# Refining a minibinder against a putative F420-dependent enzyme

The starting design is a 79-residue minibinder, and its target is a putative F420-dependent enzyme from the Terrabacteria group.

Target sequence: MHHQAPLTETEMTFVRHQRVARLATSDAQGTPHAIPVCYAFDGQRFYTPLDEKPKSVSPTRLQRVRNIQARPEVALLIDQYEDDWSHLGYVQVHCHAELIDPGHEAHAHALKLLRVRYVQYRAMLLEQQPVIMLTPTRISAWGPALNNQSKGE

Starting binder: NKYKINFKDMSEEEQKELIRYLFNILEGKGKISKDTLIDDIMIDILDMMEDAGVEVEPSDYDFIYKTTEELMEEYKAQQ

Structure prediction before any mutation:
Amino acid sequence: MHHQAPLTETEMTFVRHQRVARLATSDAQGTPHAIPVCYAFDGQRFYTPLDEKPKSVSPTRLQRVRNIQARPEVALLIDQYEDDWSHLGYVQVHCHAELIDPGHEAHAHALKLLRVRYVQYRAMLLEQQPVIMLTPTRISAWGPALNNQSKGE
Amino acid sequence: NKYKINFKDMSEEEQKELIRYLFNILEGKGKISKDTLIDDIMIDILDMMEDAGVEVEPSDYDFIYKTTEELMEEYKAQQ
């Protein structure tokens, strides 16, 4: 299924129940990069933090920043794999990425959502770091895991 | 507003009473079912605290989350 934003209710339910996404970016030459990320979704936008520690600098963090600044069109892939293939599914969200600084109106909101979902972020000093804000544009979704009858199990 | 109440400065009894009160409001609005995620309930509780002028710090989240979980378990046991 392929459609323009927003996500359907079935797709929103699916993405809210998953714990890890894959963030795909590209550098200025179009070379793809993909990394696992934690994320939160508020029904309109996704949020993922850049850094676990305020003064930590890693090649992967710098690459994500450079990629987003050069090419803000990105993809967020959220999937479920089980050996029972009747439980497979994915939602791929094409997004416009923006680095939001602590002064941005959505920054505190993003940290609240992330800290609710991930206990590890509650002890981290994140207030002085940017957050990646991802605004959905197009959605591709597939799989039996997107059927509502199995979500409560 | 110059005057806010810090959640951390409330007694543990007052903290639990506030969370239960807000949980009961959400239940009365039909926002709680056996399938509702704890995360969604806690986000609504945090929003209602902010609207009421109750300041919450990241260090308060573990207590609020645990209390919300306990209330959800009580809700499910009554179904």

The binder's second helix lies against a target helix: D39, M42, I43 and L46 cover the target's K112, L113, V116 and R117, while D47 forms a salt bridge with K112. From the third helix, P58, Y61 and D62 meet the target's R115, V116 and R122. The binder's loop residue L37 rests on target H17.

Every structure and binding effect here comes from computation, not experiment. Each mutant is built from, and compared with, the baseline, meaning the best design so far. Mutations are always in the binder.

## P58Y and D62I

In the third helix, P58 sits against the target's R115 and R122, and D62 forms a salt bridge with R122. Replacing both is predicted to be very harmful. The mutant has no reliable binding mode; the added bulk, the lost charge or both could be responsible.

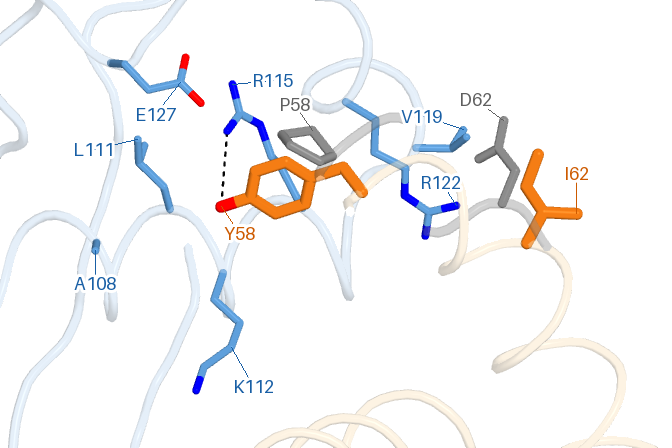
P58Y and D62I near target R115 and R122, with old side chains in gray, new ones in orange and target residues in blue. In every panel, a dashed line is a polar contact in that particular model; the description keeps to bonds found in a majority of the models.

## Y61S

Y61, in the same helix, lies against target R115, V116 and R122. Serine here is predicted to do great harm. The complex becomes uncertain, probably because so small a side chain cannot cover the surface the ring did.

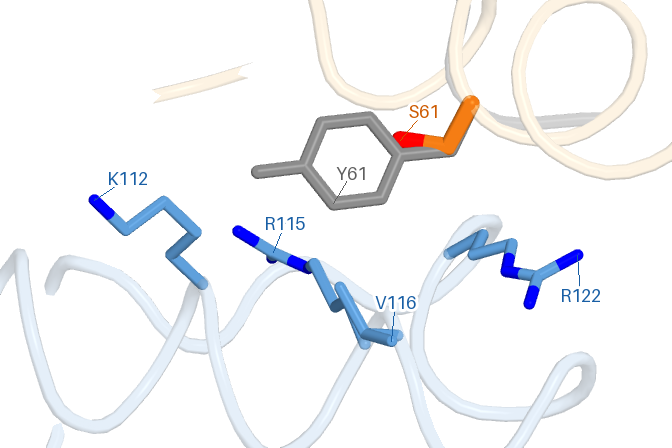
Y61S with target K112, R115, V116 and R122.

## L37T

The loop leucine at position 37 leans on target H17. A change to threonine is predicted to be harmful. The shorter, more polar side chain only grazes H17, suggesting that this spot needs reach and nonpolar surface.

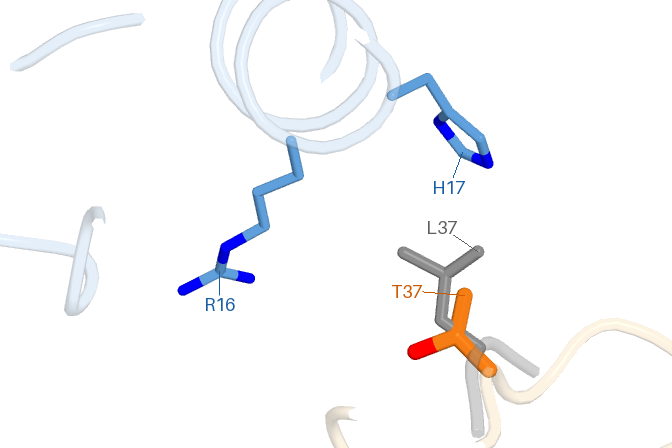
L37T beside target R16 and H17.

## Y61K

Lysine replaces the tyrosine that spans target R115, V116 and R122. The predicted effect is strongly harmful, and no dependable placement emerges. Like serine, lysine lacks a broad ring, and its positive charge may also be unwelcome among arginines.

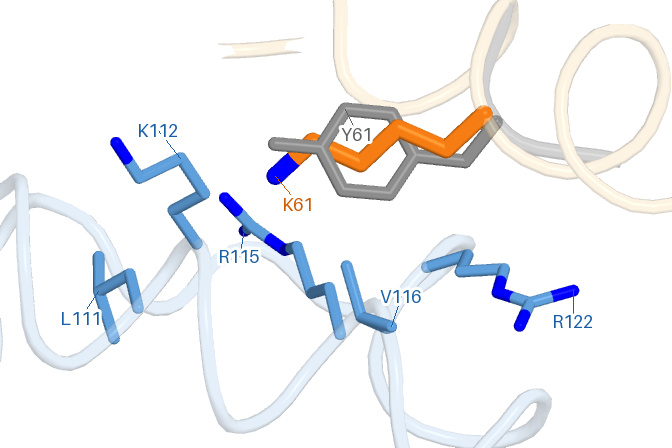
Y61K, overlaid on the earlier design's pose, with target K112, R115, V116 and R122.

## I43N and D62L

I43, in the second helix, touches target L113 and V116, while D62 pairs with target R122. Together these mutations are predicted to be very harmful, leaving the binder's position unclear. One puts an amide on a hydrophobic patch and the other removes a salt bridge, so either may be at fault.

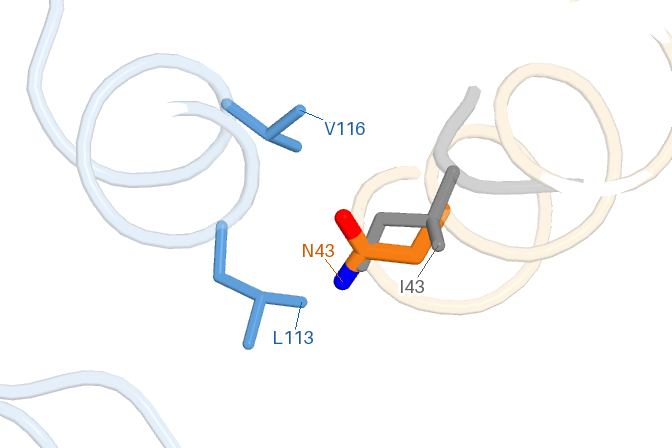
The I43N site of this double mutant, with target L113 and V116.

## L37F and D39E

L37 contacts target H17, and D39, in the second helix, contacts target V116 and R117. This pair is predicted to be helpful and becomes the baseline. F37 reaches R16 as well as H17, while E39 keeps its neighbors and adds a salt bridge with R117. A wider ring and a longer acid are both plausible gains, but this mutant cannot separate them.

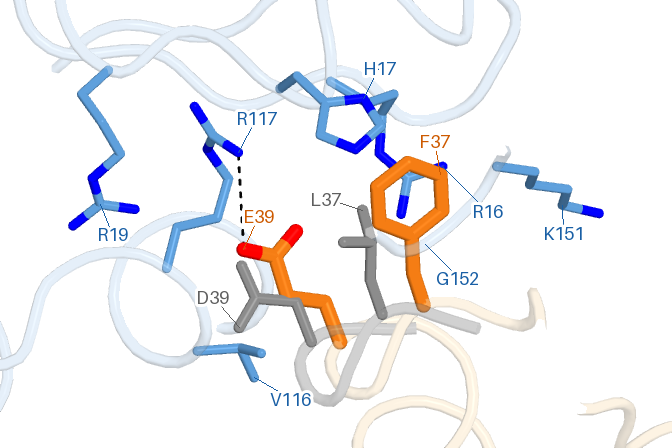
L37F and D39E with target R16, H17, V116 and R117.

## D35Q and F37D

In the binder's loop, D35 brushes target S150, and F37 lies against target R16 and H17. The double mutation is predicted to be harmful. Neither new residue holds a lasting contact with the target. Losing the ring is a likely cause, though D35Q may contribute.

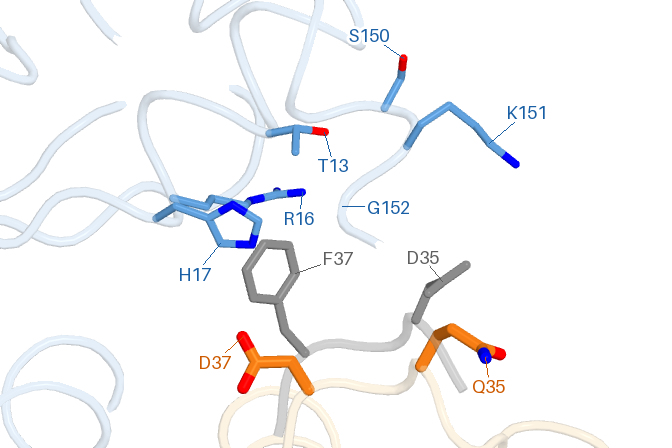
D35Q and F37D near target R16, H17 and S150.

## I43Y

Tyrosine replaces the isoleucine that covers target L113 and V116. The prediction is that this is harmful. Y43 hydrogen-bonds to H109 and touches K112 and L113, but no longer meets V116. The new contacts apparently do not make up for isoleucine's hydrophobic fit.

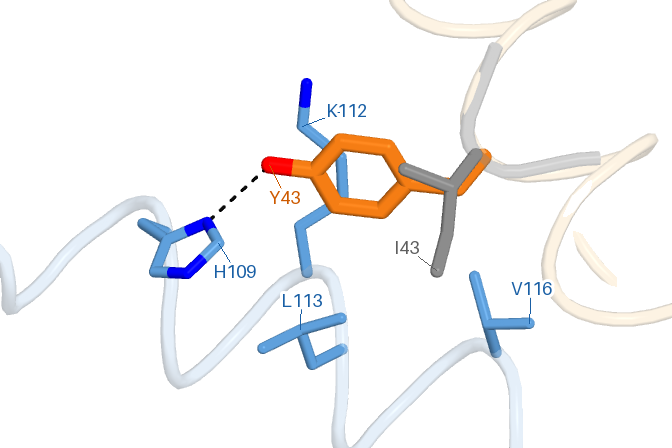
I43Y among target H109, K112, L113 and V116.

## M42V

M42, in the second helix, rests on target V116. Shortening it to valine is predicted to be helpful, and the baseline takes on this mutation. V42 still touches V116, and contacts appear elsewhere: binder F37 with target T13, I43 with K112, and Y65 with V116. The compact side chain may let the binder settle closer.

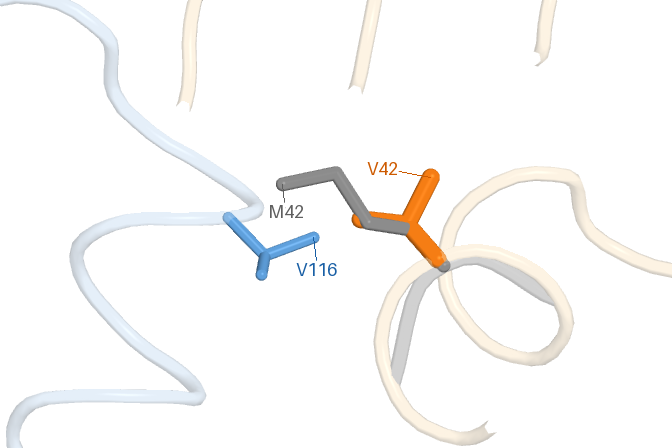
M42V next to target V116.

## S59K and D62V

In the third helix, S59 only skims target R122, with which D62 forms its salt bridge. Changing both is predicted to be severely harmful. K59 finds no stable partner, and V62 hardly reaches R122. The arginine loses a polar partner and gains a positive neighbor, and either could matter.

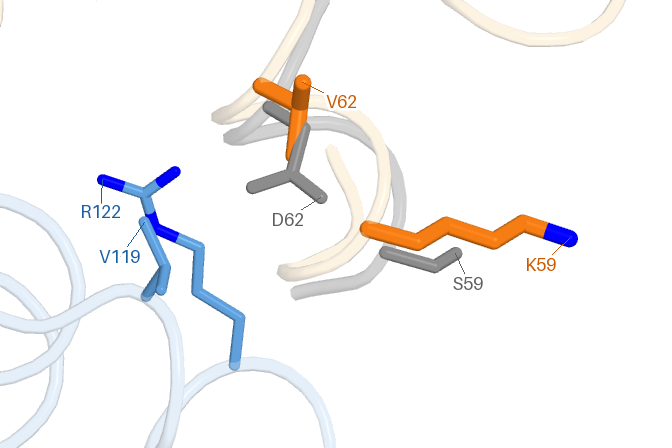
S59K and D62V near target V119 and R122.

## D62T

This time only the aspartate paired with target R122 changes. Threonine is predicted to be helpful and is carried forward. Its hydroxyl can supply the hydrogen bond to R122 that replaces the salt bridge, so a negative charge is not essential. Isoleucine, leucine and valine offer no such group, though each came with a second mutation. The contacts do not explain why threonine surpasses aspartate.

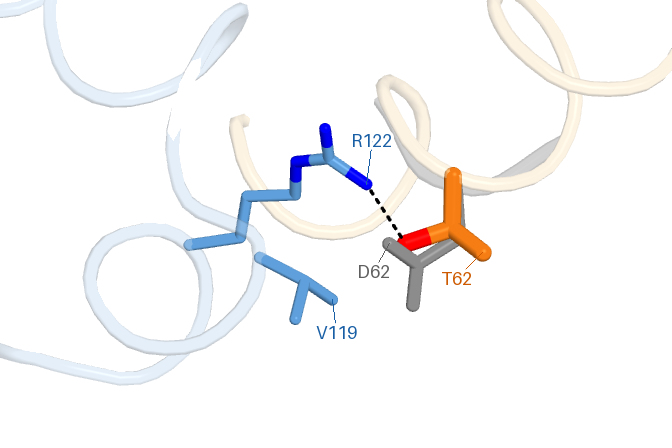
D62T with target V119 and R122.

## K34L

The loop residue K34 makes only glancing contact with target E153. Leucine is predicted to be harmless but brings no clear gain, so the baseline keeps lysine. L34 has no persistent target contact, which fits a position at the margin of the interface.

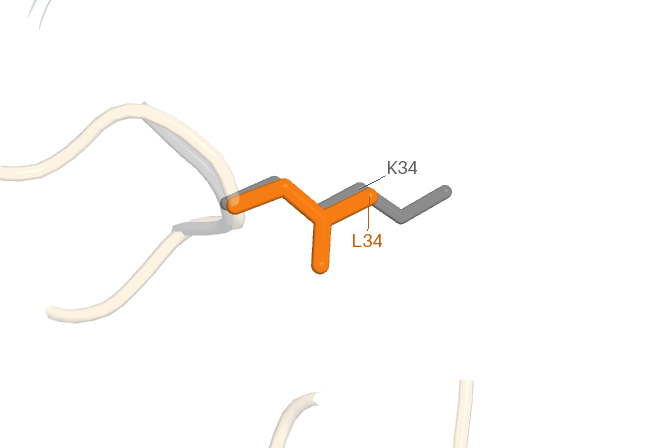
K34L, with no target residue close enough to draw.

## D40K

In the current baseline, D40 of the second helix forms a salt bridge with target R16. Reversing its charge is predicted to be very harmful. K40 engages nothing consistently, and the binder's loop loses its hold on target K151 and G152. Repulsion from R16 may disturb this whole region.

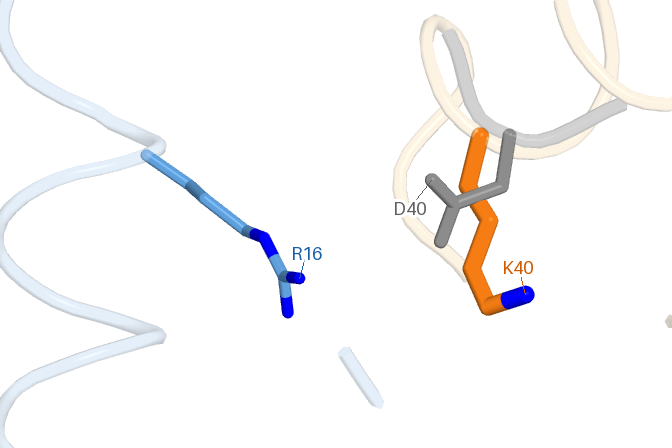
D40K and target R16.

## K34A and D35Q

K34 grazes target E153. D35 now lies against target K151 and makes a backbone hydrogen bond with G152, although it is near the like-charged E153. This combination is predicted to be highly harmful, with no trustworthy complex. Since K34L changed little, suspicion falls on D35Q, but that mutation is not tested alone.

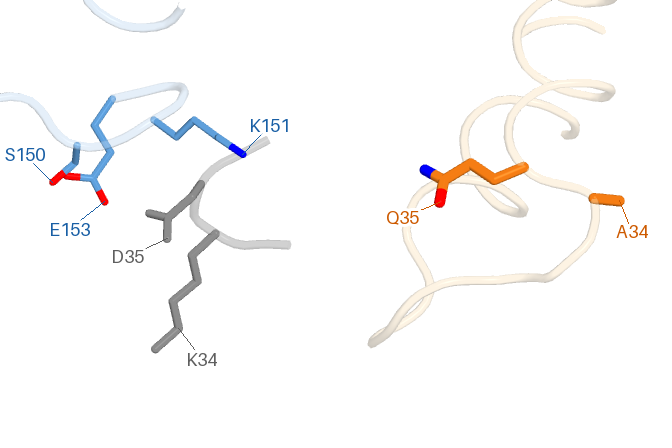
K34A and D35Q, overlaid on the earlier design's pose, near target S150, K151 and E153.

## L46Y

L46, in the second helix, sits against target K112. Tyrosine there is predicted to cause substantial harm. Y46 still touches K112, but binder I43 no longer does. The larger ring may crowd the helices, although this small contact change hardly explains so large an effect.

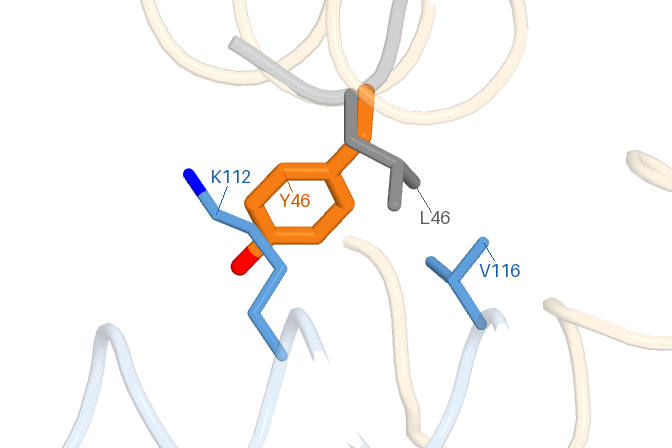
L46Y with target K112 and V116.

## F37L

F37 now touches target T13, R16, H17, K151 and G152. Restoring the original leucine is predicted to be very harmful. L37 retains only R16 and H17; binder D35 also loses target K151 and G152, and I43 loses K112. This single mutation shows that phenylalanine matters in this baseline, probably by bridging two separate stretches of the target.

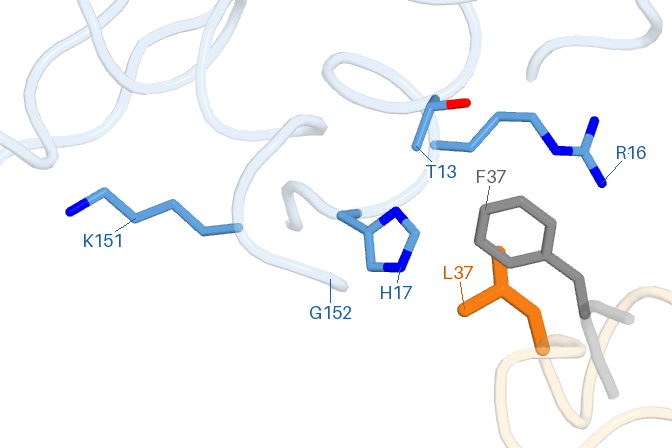
F37L among target T13, R16, H17, K151 and G152.

## The final design

The best design carries L37F, D39E, M42V and D62T. It is predicted to bind far better than the start, with a confidently modelled interface.

Final binder: NKYKINFKDMSEEEQKELIRYLFNILEGKGKISKDTFIEDIVIDILDMMEDAGVEVEPSDYTFIYKTTEELMEEYKAQQ

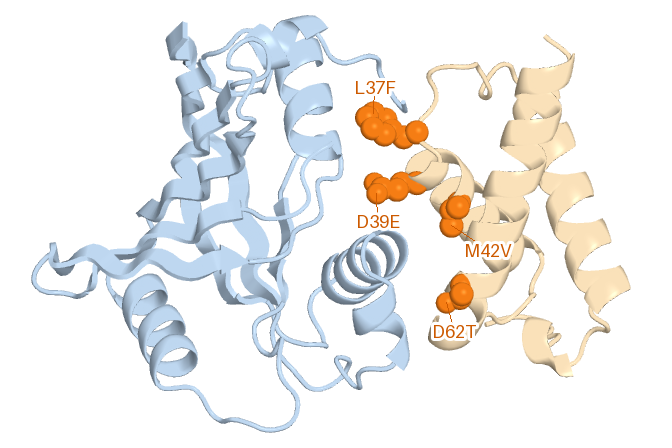
The final complex, with the target in pale blue, the binder in pale orange and the mutated side chains as orange spheres.

## What this target wants

The site is rich in positive charge around a hydrophobic patch at target L113 and V116. Over that patch and the adjoining K112, the predictions favor modest aliphatic side chains: binder V42, I43 and L46. They also favor rings at Y61, across target K112, R115, V116 and R122, and at F37, between target H17 and the K151–G152 loop.

Around this core, the favored design sets acids against basic residues: binder E39 with target R16 and R117, D40 with R16, and D47 with K112, though D47 is never varied. Position 62 does best with threonine, a small hydrogen-bonding partner for target R122. D35 appears worth keeping, while position 34 tolerates leucine.

The predictions argue against lysine at 40 or 61, tyrosine at 43 or 46, and giving up the ring at 37 or 61. Purely hydrophobic residues at 62 also look risky, although that evidence comes only from double mutants.